# Mutating an antibody Fv against a DUF302 protein

The target is a bacterial DUF302 domain-containing protein.

Target sequence (residues cited without a prefix): MKQMMLQEKYPVFVLELGKNETSCKTVDDIAAKLKEKIAADKRVAWIAEFDHYAHTQKLGGEIAPEIKAAKNLVFCFGLALPNPNVLAVRPRSIGIADCGEKFVINFMEAPMKPANEAMESWAKALKDLG

Starting Fv (heavy chain H: and light chain L:, each numbered sequentially): VH: QITLKESGPTLVKPTQTLTLTCTFSGFSLATSLVLASWIRQPPGKALEWLASILTVDKKSNNPSLKSRLTVTKDTSKNQVVLTMTNMDPVDTATYYCARTDPENTLYFDFDIWGQGTLVTVSS VL: DIQMTQSPSSLSTSVGDRVTITCRASQDILSYLAWYQQKPGKAPKLLIYAADTLQSGVASRFSGSGSGTDFTFTISSLQPEDVATYFCQQDHSYPDTFGQGTKLEIK

A model of the two together, with the target as the first chain:
């Protein structure tokens, strides 16, 4: 994955995954694989899947022409709520977009290094074809 | 100083139910949420994780032992209890309780262990 | 279940020598690996967690490295008190699993 600055201020991890580089054919295939990874990790709890494309359509919002489908997977690291300030950084989300010839998988950098390592590893595992 | 101590019978007959108690000292189970675990070690063999408990609704049991295991937490007594049914001579082992550091919410290693108690299962 | 395979199963070496023990996971466990020291008749003692992070109060001659499936534990200069069995443990997924151990002895 590449690290980049969204809007020149916000660090994000981005994977641009060619459809010829993955066995996944749809955003739902990617979501299913990521959900399996989340379920296997004992420090992560699944929360929800958010259809961002349908959400934006419902609002009557403009969608960039290259975005054909878009979802956010929502999940949380850690089993405890040790203080109120953790709410600012949990839960986490991975974005998935179908952009025609490629998928874009991304997430905002978490302050918890193990969370970044996990999310990056899950995304990299999607590249399962040469 | 935080310590954990296992207590219970040291000799059990085949088919009997084993009940072990882990008592926390220097740390309150009533005021802090901590993952407590039971691990056993047969003589000369590898450690085997048995069960973990965070809350009454957040427990995990080693699937290799099926439903033989029950773990409970009694915060008023500062104790965690393991019950293991249908004991067999192959269950002869040293039984440890351990905890995960409650401030480390992303790593589930065992930072504090009890001294262990040897349980012999013999007819 | 994730199998943890340690190598070697036993090792005999001299005081002051560098000791290296390896641990291999049967699948990707990221950096969720711990190393324990166990002396005869005693409970395990946590030395390293998160593959490479030294537990508080543990001597700096102990170190760990690796991620994914291949991990290494090192004692930079063996001391007499380091005679023990050493175990790796994955904490990625339930059930937790341990390596079979490496028995370390001094010649």
């Amino acid at each position: 994955m590449k690290q980049m600055m969204l809007q020149e201020k916000y660090p994000v991890f981005v994977l641009e995954l060619g459809k010829n580089e993955t066995s996944c054919k749809t955003v739902d295939d990617i979501a299913a694989k990521l959900k399996e990874k989340i379920a296997a990790d004992k420090r992560v709890a699944w929360i929800a899947e958010f259809d961002h494309y349908a959400h934006t359509q419902k609002l009557g919002g403009e969608i960039a022409p290259e975005i054909k489908a878009a979802k956010n997977l929502v999940f949380c690291f850690g089993l405890a709520l040790p203080n109120p300030n953790v709410l600012a950084v949990r839960p986490r989300s991975i974005g998935i977009a179908d952009c025609g010839e490629k998928f874009v998988i991304n997430f905002m950098e978490a302050p918890m290094k193990p969370a970044n390592e996990a999310m990056e590893s899950w995304a990299k595992a999607l590249k399962d074809l040469g | 100083q935080i310590t954990l101590k296992e207590s219970g019978p040291t000799l059990v007959k085949p088919t009997q139910t084993l009940t072990l108690t882990c008592t926390f000292s220097g740390f309150s189970l009533a005021t802090s949420l901590v993952l407590a675990s039971w691990i056993r070690q047969p003589p000369g063999k590898a450690l085997e994780w048995l069960a973990s408990i965070l809350t009454v609704d957040k427990k995990s049991n080693n699937p290799s032992l099926k439903s033989r295991l029950t773990v409970t937490k009694d915060t008023s007594k500062n104790q965690v209890v393991l019950t293991m049914t249908n004991m067999d001579p192959v269950d002869t082992a040293t039984y440890y309780c351990a905890r995960t550091d409650p401030e480390n919410t992303l790593y589930f290693d065992f930072d504090i262990w009890g001294q262990g108690t040897l349980v012999t299962v013999s007819s | 279940d994730i199998q943890m395979t340690q190598s070697p199963s036993s090792l005999s070496t001299s005081v002051g020598d560098r000791v290296t023990i390896t641990c291999r996971a049967s699948q990707d466990i990221l950096s969720y690996l711990a190393w324990y020291q166990q002396k005869p008749g005693k409970a395990p003692k946590l030395l390293i967690y998160a593959a490479d992070t030294l537990q508080s109060g543990v001597a700096s001659r102990f170190s760990g490295s690796g991620s994914g499936t291949d991990f290494t534990f090192t004692i930079s200069s063996l001391q007499p008190e380091d005679v023990a069995t050493y175990f790796c443990q994955q904490d990625h997924s339930y059930p937790d699993t341990f390596g079979q151990g490496t028995k370390l002895e001094i010649k």

All structures and binding effects described here are computed predictions, and none has been measured.

## CDR-H3 and CDR-L3 around target K42

Q: In step 1, does the H:F108Q + L:S93V variant lose affinity for the target?

A: Yes, it is predicted to lose affinity, so the starting design remains the baseline. There, H:F108 in CDR-H3 rests against target K42, R43 and L79, while L:S93 in CDR-L3 hydrogen-bonds to the backbone of A40. Glutamine makes a nonpolar contact polar, and valine has no hydroxyl to offer. Either could be responsible, and the variant's pose is too uncertain to say more.

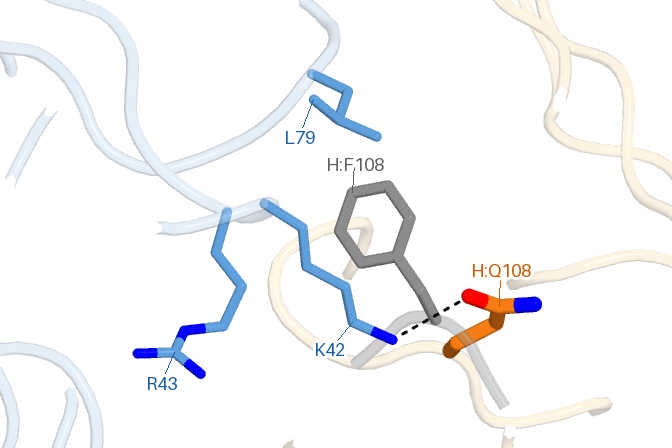
H:F108Q beside target K42, R43 and L79, with the old side chain in gray, the new one in orange and target residues in blue. Each close-up shows one of several predicted models, with close polar atoms joined by dashes; a bond that most other predictions lack is treated as absent in the text.

Q: In step 2, will H:F108L let the binder engage the target more strongly?

A: Yes, far more strongly by prediction, and this variant becomes the baseline. Leucine keeps the contacts with K42 and L79 but gives up the one with R43, and the backbone of L:H92 gains a hydrogen bond to R43. A smaller, still hydrophobic side chain may give the arginine room to settle against CDR-L3.

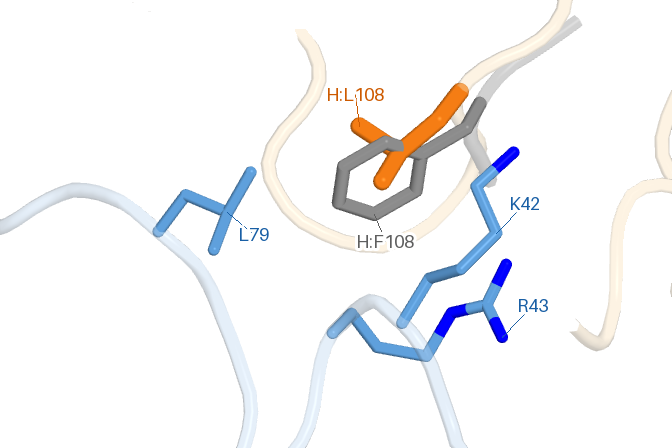
H:F108L with target K42, R43 and L79.

Q: Does L:D96W, in step 3, improve or worsen binding?

A: It greatly worsens predicted binding and is dropped. L:D96 in CDR-L3 forms a salt bridge with K42. The variant has no reliable pose, but a likely cause is that tryptophan removes the lysine's charge partner and puts a bulky ring in its place.

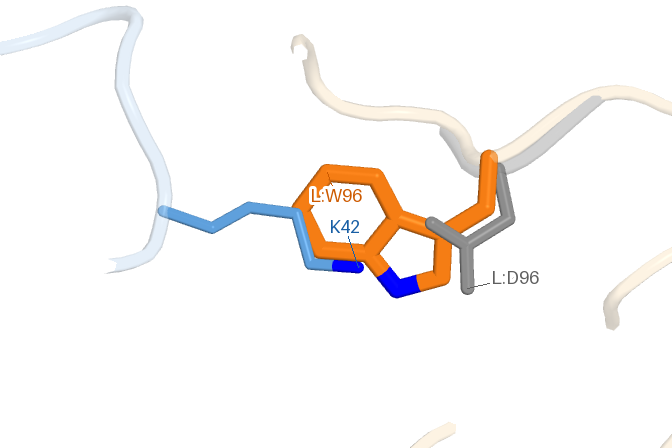
L:D96W laid onto the earlier design's pose, with target K42.

## CDR-L1 and neighboring loops around target R43

Q: Is step 4, L:Y32F + L:S93D, a gain or a loss for binding?

A: Seemingly a large loss, as modelled, so the baseline stands. L:Y32 in CDR-L1 lies against R43, and phenylalanine keeps its ring without the hydroxyl. Aspartate at L:93 cannot normally donate a hydrogen bond as serine can, and it brings negative charge near target D41. The new contacts are uncertain, and this step cannot separate the two effects.

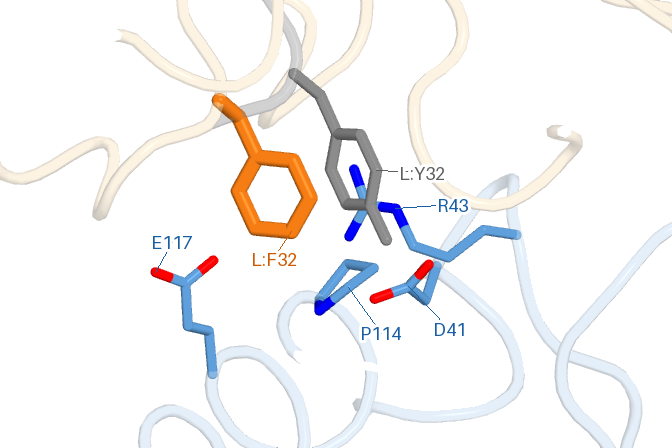
L:Y32F with target D41, R43, P114 and E117.

Q: Does the step 5 variant, L:Y32E + L:S93W, lose affinity?

A: Yes, much of its computed affinity is lost, and neither mutation is kept. Glutamate could in principle pair with R43, but it removes the aromatic face on which the arginine rests. Tryptophan replaces the small serine at A40 with the largest side chain available. No dependable pose shows which matters more.

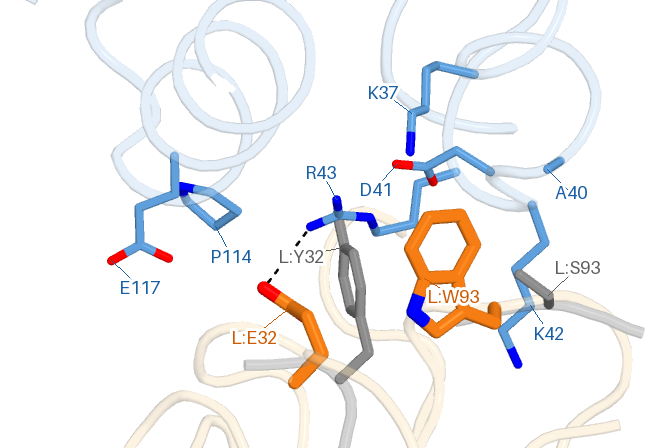
L:Y32E + L:S93W among target residues including A40, D41, K42 and R43.

Q: Will H:P102I + L:Y32F, in step 6, make the binder hold the target more strongly?

A: No, it is expected to hold less strongly, and the baseline is unchanged. H:P102 in CDR-H3 has no steady contact with the target, whereas isoleucine reaches L79. L:F32 still lies against R43 and also touches P114, but the bond from the L:H92 backbone to R43 disappears. The added nonpolar contact apparently fails to offset the disturbance around the arginine.

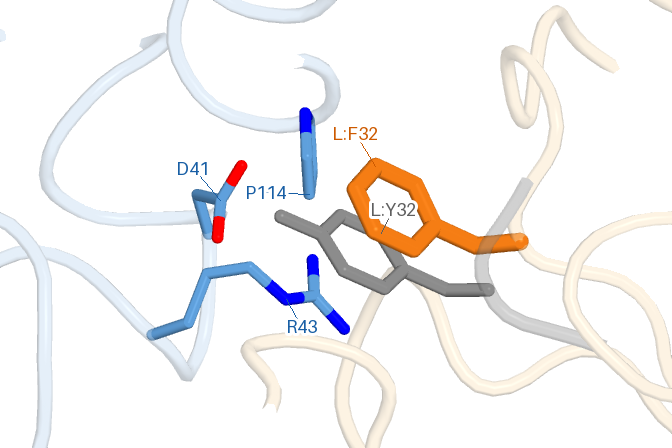
L:Y32F with target D41, R43 and P114.

Q: Can you tell whether step 7, H:T55S + L:Y32F, improves or worsens binding?

A: It worsens modelled binding sharply, and the pair is discarded. H:T55 in CDR-H2 makes no lasting target contact, and serine only removes a methyl group. That points suspicion at L:Y32F, beside R43, although the variant cannot be placed well enough to check.

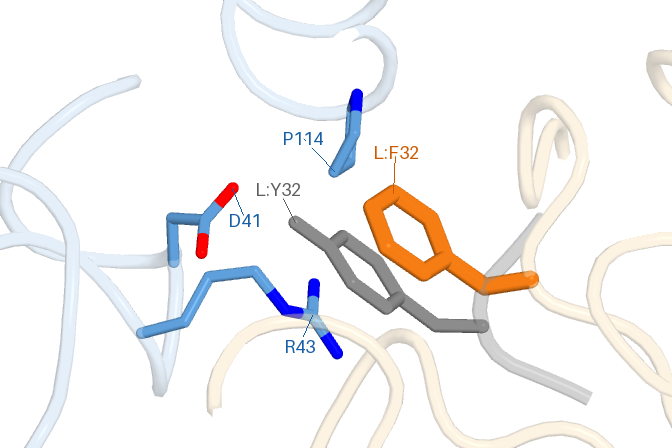
L:Y32F beside target D41, R43 and P114.

## CDR-H3 and CDR-L1 along the target's P114–S121 helix

Q: Would you call step 8, H:Y107F + L:D28S, a gain or a loss?

A: A large predicted loss, so neither mutation goes forward. H:Y107 in CDR-H3 sits against P114, and L:D28 in CDR-L1 hydrogen-bonds to S121. Phenylalanine lacks the tyrosine's hydroxyl, while serine is shorter than aspartate and uncharged, so it may no longer reach S121. Without a trustworthy pose, the cause stays open.

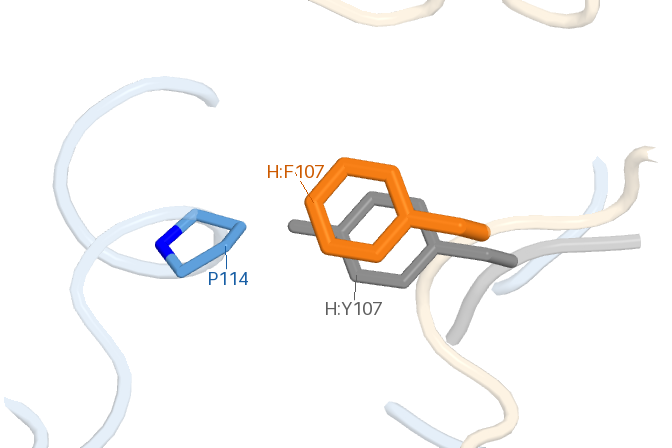
H:Y107F with target P114.

Q: In step 9, does H:Y107G + H:L108W cost the binder affinity?

A: Yes, predicted affinity falls steeply, and the baseline stays. Glycine gives up the contact with P114 and only grazes R43, while tryptophan touches K42, R43 and L79. L:Y32 gains a hydrogen bond to R43, but L:D91 loses both its salt bridge and its backbone hydrogen bond to that arginine, and H:L106 comes away from F77. The large ring may displace R43, and glycine may loosen CDR-H3.

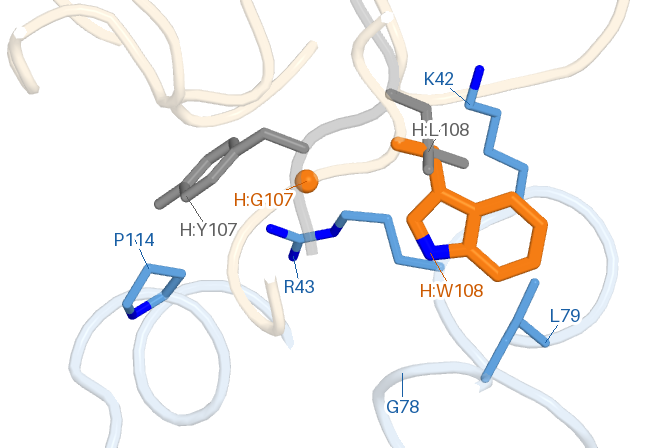
H:Y107G + H:L108W with target K42, R43, G78, L79 and P114.

## The light-chain side of the interface

Q: Will step 10, L:D91Y + L:H92Y, let the binder engage more strongly?

A: No, far less strongly according to the prediction, and both mutations are dropped. In the baseline's CDR-L3, L:D91 forms salt bridges with K42 and R43, and its backbone bonds to R43. L:H92 touches D41 and uses its backbone to bond to K42 and R43. The tyrosines have no well-defined placement, but they remove a negative charge and probably crowd this polar network.

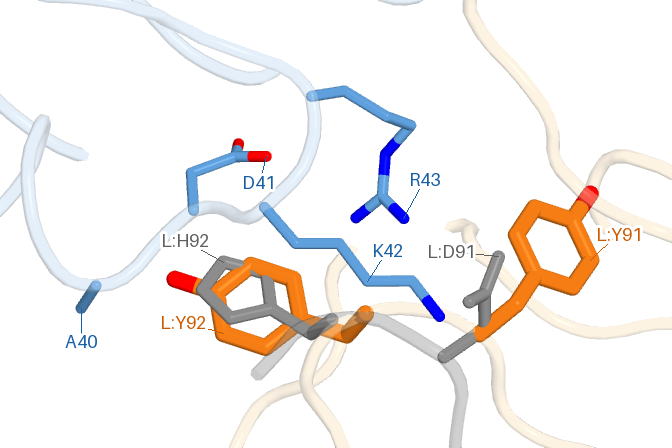
L:D91Y + L:H92Y with target A40, D41, K42 and R43.

Q: Does L:S93I alone, in step 11, improve or worsen binding?

A: It worsens computed binding greatly and is not kept. Isoleucine cannot reproduce serine's hydrogen bond to the A40 backbone, and no clear pose emerges. The position seems to need a small hydrogen-bond donor, which also fits the losses in the pairs containing valine, aspartate and tryptophan here.

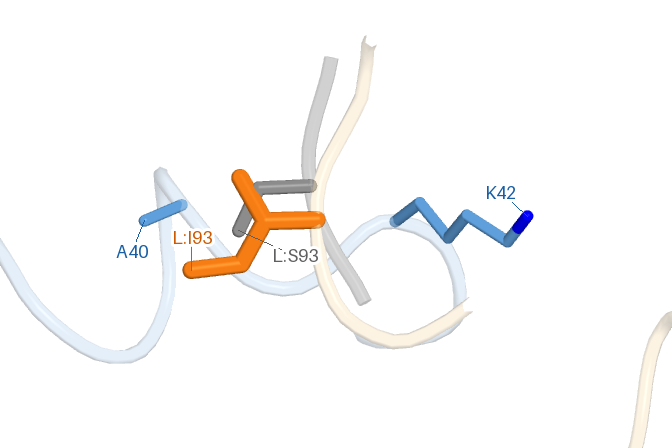
L:S93I with target A40 and K42.

Q: Is L:Y32F by itself, in step 12, a gain or a loss?

A: Seemingly a large loss in the model, so tyrosine stays. Only a hydroxyl is removed, yet the binder can no longer be placed reliably. The baseline contact is packing against R43, which phenylalanine could also provide, so the contacts do not explain the result. This mutation could suffice for the losses in steps 4 and 7, and the milder loss in step 6 suggests that H:P102I partly compensates for it.

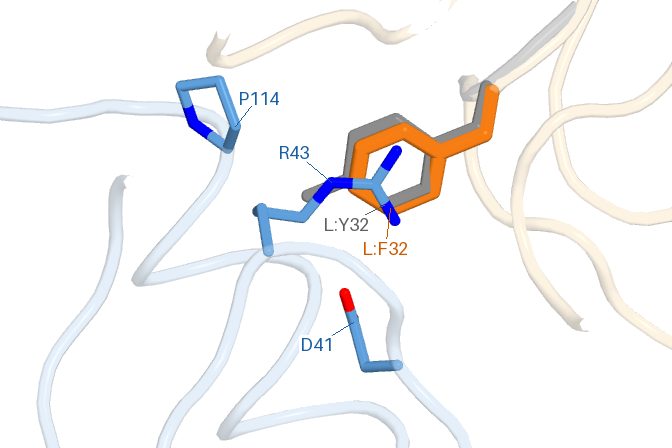
L:Y32F laid onto the earlier design's pose, with target D41, R43 and P114.

Q: Does the L:D28Y variant of step 13 lose affinity?

A: Yes, it is expected to lose a great deal, and it is set aside. A large aromatic ring replaces the short carboxylate that hydrogen-bonds to S121, and the pose becomes uncertain. Together with step 8, this suggests that a hydroxyl-bearing side chain is a poor substitute for aspartate here.

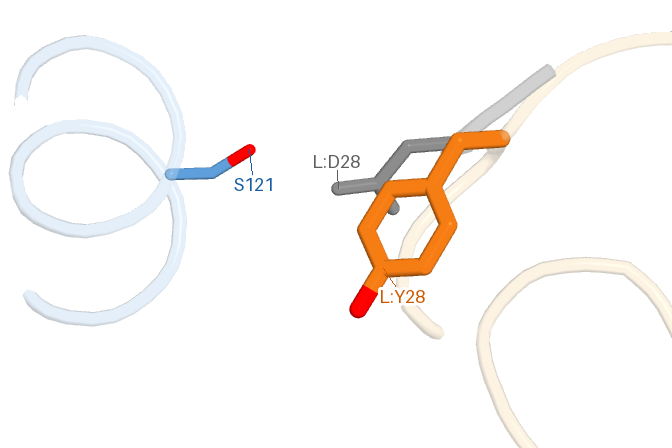
L:D28Y with target S121.

Q: In step 14, will L:Y32F + L:Y94R strengthen the binder's hold?

A: No, the predicted hold is far weaker, and the baseline remains. L:Y94 in CDR-L3 lies against K42, so arginine would put like charges side by side. However, the variant's contacts are unresolved, and L:Y32F causes a large loss alone, so the arginine's own effect is unknown.

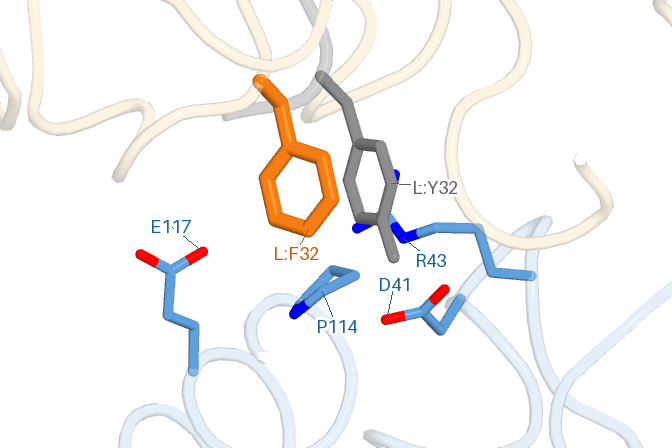
L:Y32F beside target D41, R43, P114 and E117.

## The target's K42–R43 and L79–P82 loops

Q: Can you tell whether step 15, H:V56S + L:D91E, improves or worsens binding?

A: It improves predicted binding, and both mutations join the baseline. H:56 in CDR-H2 has no stable target contact as either valine or serine. Glutamate at L:91 keeps the salt bridge and backbone bond to R43, and trades the salt bridge with K42 for a backbone hydrogen bond. Elsewhere, H:L33 gains contact with A80, and H:L108 with R43. The longer acid may suit the spacing around the arginine, though an indirect contribution from H:V56S cannot be excluded.

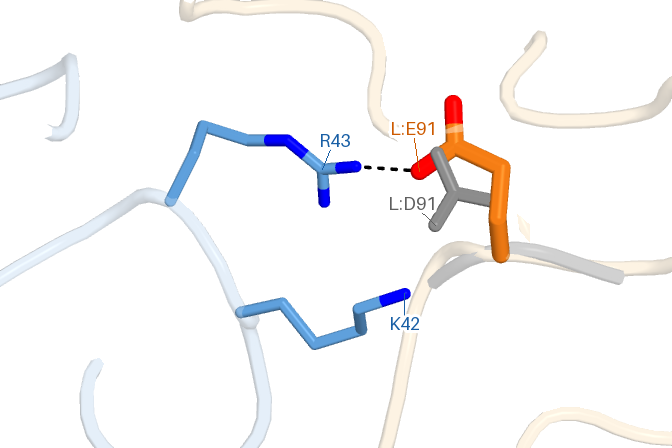
L:D91E with target K42 and R43.

Q: In your view, is step 16, H:L33F + H:P102I, a gain or a loss?

A: Seemingly a gain, as computed, and the pair is carried into the baseline. In CDR-H1, H:L33 touches L79 and A80, whereas phenylalanine touches A80 and P82. Isoleucine at H:102 settles against L79 and A80, where proline makes no steady contact. Meanwhile H:T105 leaves A80, L:L30 leaves E117, and L:S31 loses its hydrogen bond to E117. Fuller coverage of the nonpolar loop plausibly outweighs those losses, with the credit belonging to the pair.

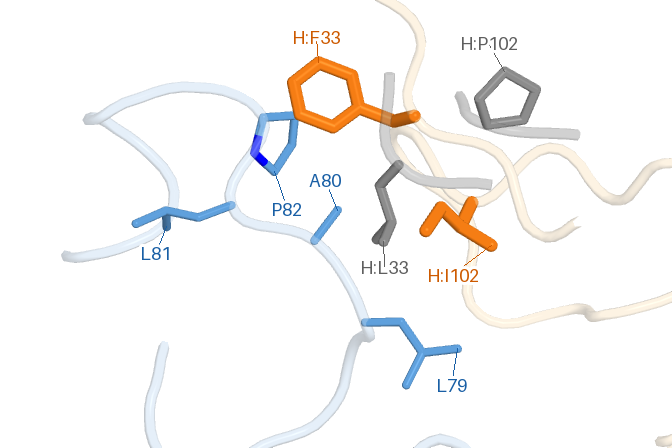
H:L33F + H:P102I with target L79, A80, L81 and P82.

Q: Does the step 17 variant, H:I102P + H:L108F, lose affinity?

A: Yes, predicted affinity drops, so the baseline stands. Both mutations restore starting residues. Proline gives up the contacts with L79 and A80, while phenylalanine touches K42, R43 and L79 just as leucine does. H:F33 shifts from P82 to L79, and L:S31 regains its bond to E117. Thinner coverage of the loop and extra bulk at H:108 may both contribute, in keeping with steps 16 and 2.

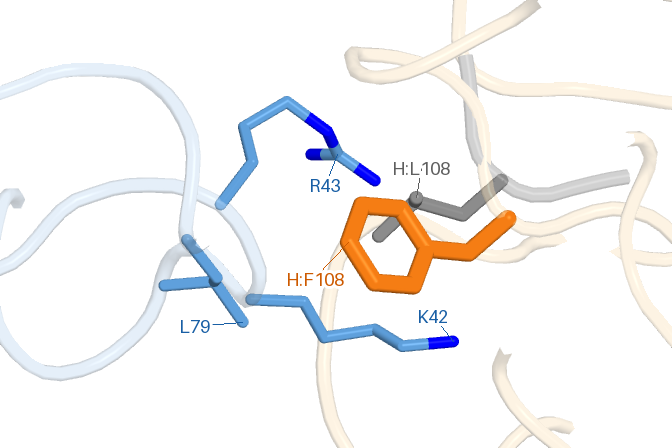
H:L108F with target K42, R43 and L79.

## The whole interface

The best design is the step 16 variant, which differs from the start by H:L33F + H:V56S + H:P102I + H:F108L + L:D91E. It is predicted to bind far better than the start, and its interface is modelled with confidence.

Final Fv: VH: QITLKESGPTLVKPTQTLTLTCTFSGFSLATSFVLASWIRQPPGKALEWLASILTSDKKSNNPSLKSRLTVTKDTSKNQVVLTMTNMDPVDTATYYCARTDIENTLYLDFDIWGQGTLVTVSS VL: DIQMTQSPSSLSTSVGDRVTITCRASQDILSYLAWYQQKPGKAPKLLIYAADTLQSGVASRFSGSGSGTDFTFTISSLQPEDVATYFCQQEHSYPDTFGQGTKLEIK

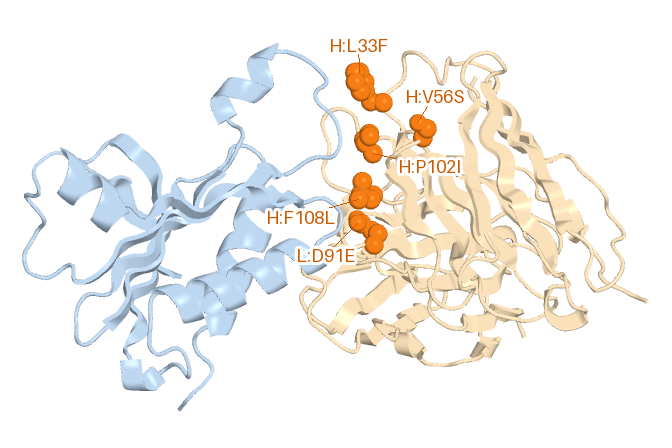
The final complex, with the target in pale blue, the binder in pale orange and side chains that differ from the start as orange spheres.

The predictions favor a binder that surrounds target K42 and R43 with acids and tyrosines. L:E91 pairs with R43 and L:D96 with K42, while L:Y32 and L:Y94 lie against the same residues. Next to them, L:H92 bonds backbone to backbone with K42, and the small hydroxyl side chain of L:S93 reaches the backbone of A40.

On the heavy chain, they favor hydrophobic side chains of suitable size. H:F33 and H:I102 cover the L79–P82 loop, and H:108 does better as leucine than as phenylalanine. H:L106 touches R43, F77, M112 and P114, although no mutation tests it. Along the helix, the favored design keeps H:Y107 on P114, L:L30 on A118 and the carboxylate of L:D28 at S121.

The predictions most clearly disfavor removing the hydroxyl of L:Y32, putting isoleucine at L:93, and replacing the acid at L:28 or L:96 with a large aromatic residue. Tyrosines at L:91 and L:92, and glycine at H:107 with tryptophan at H:108, also look best avoided, though the evidence covers them only as pairs.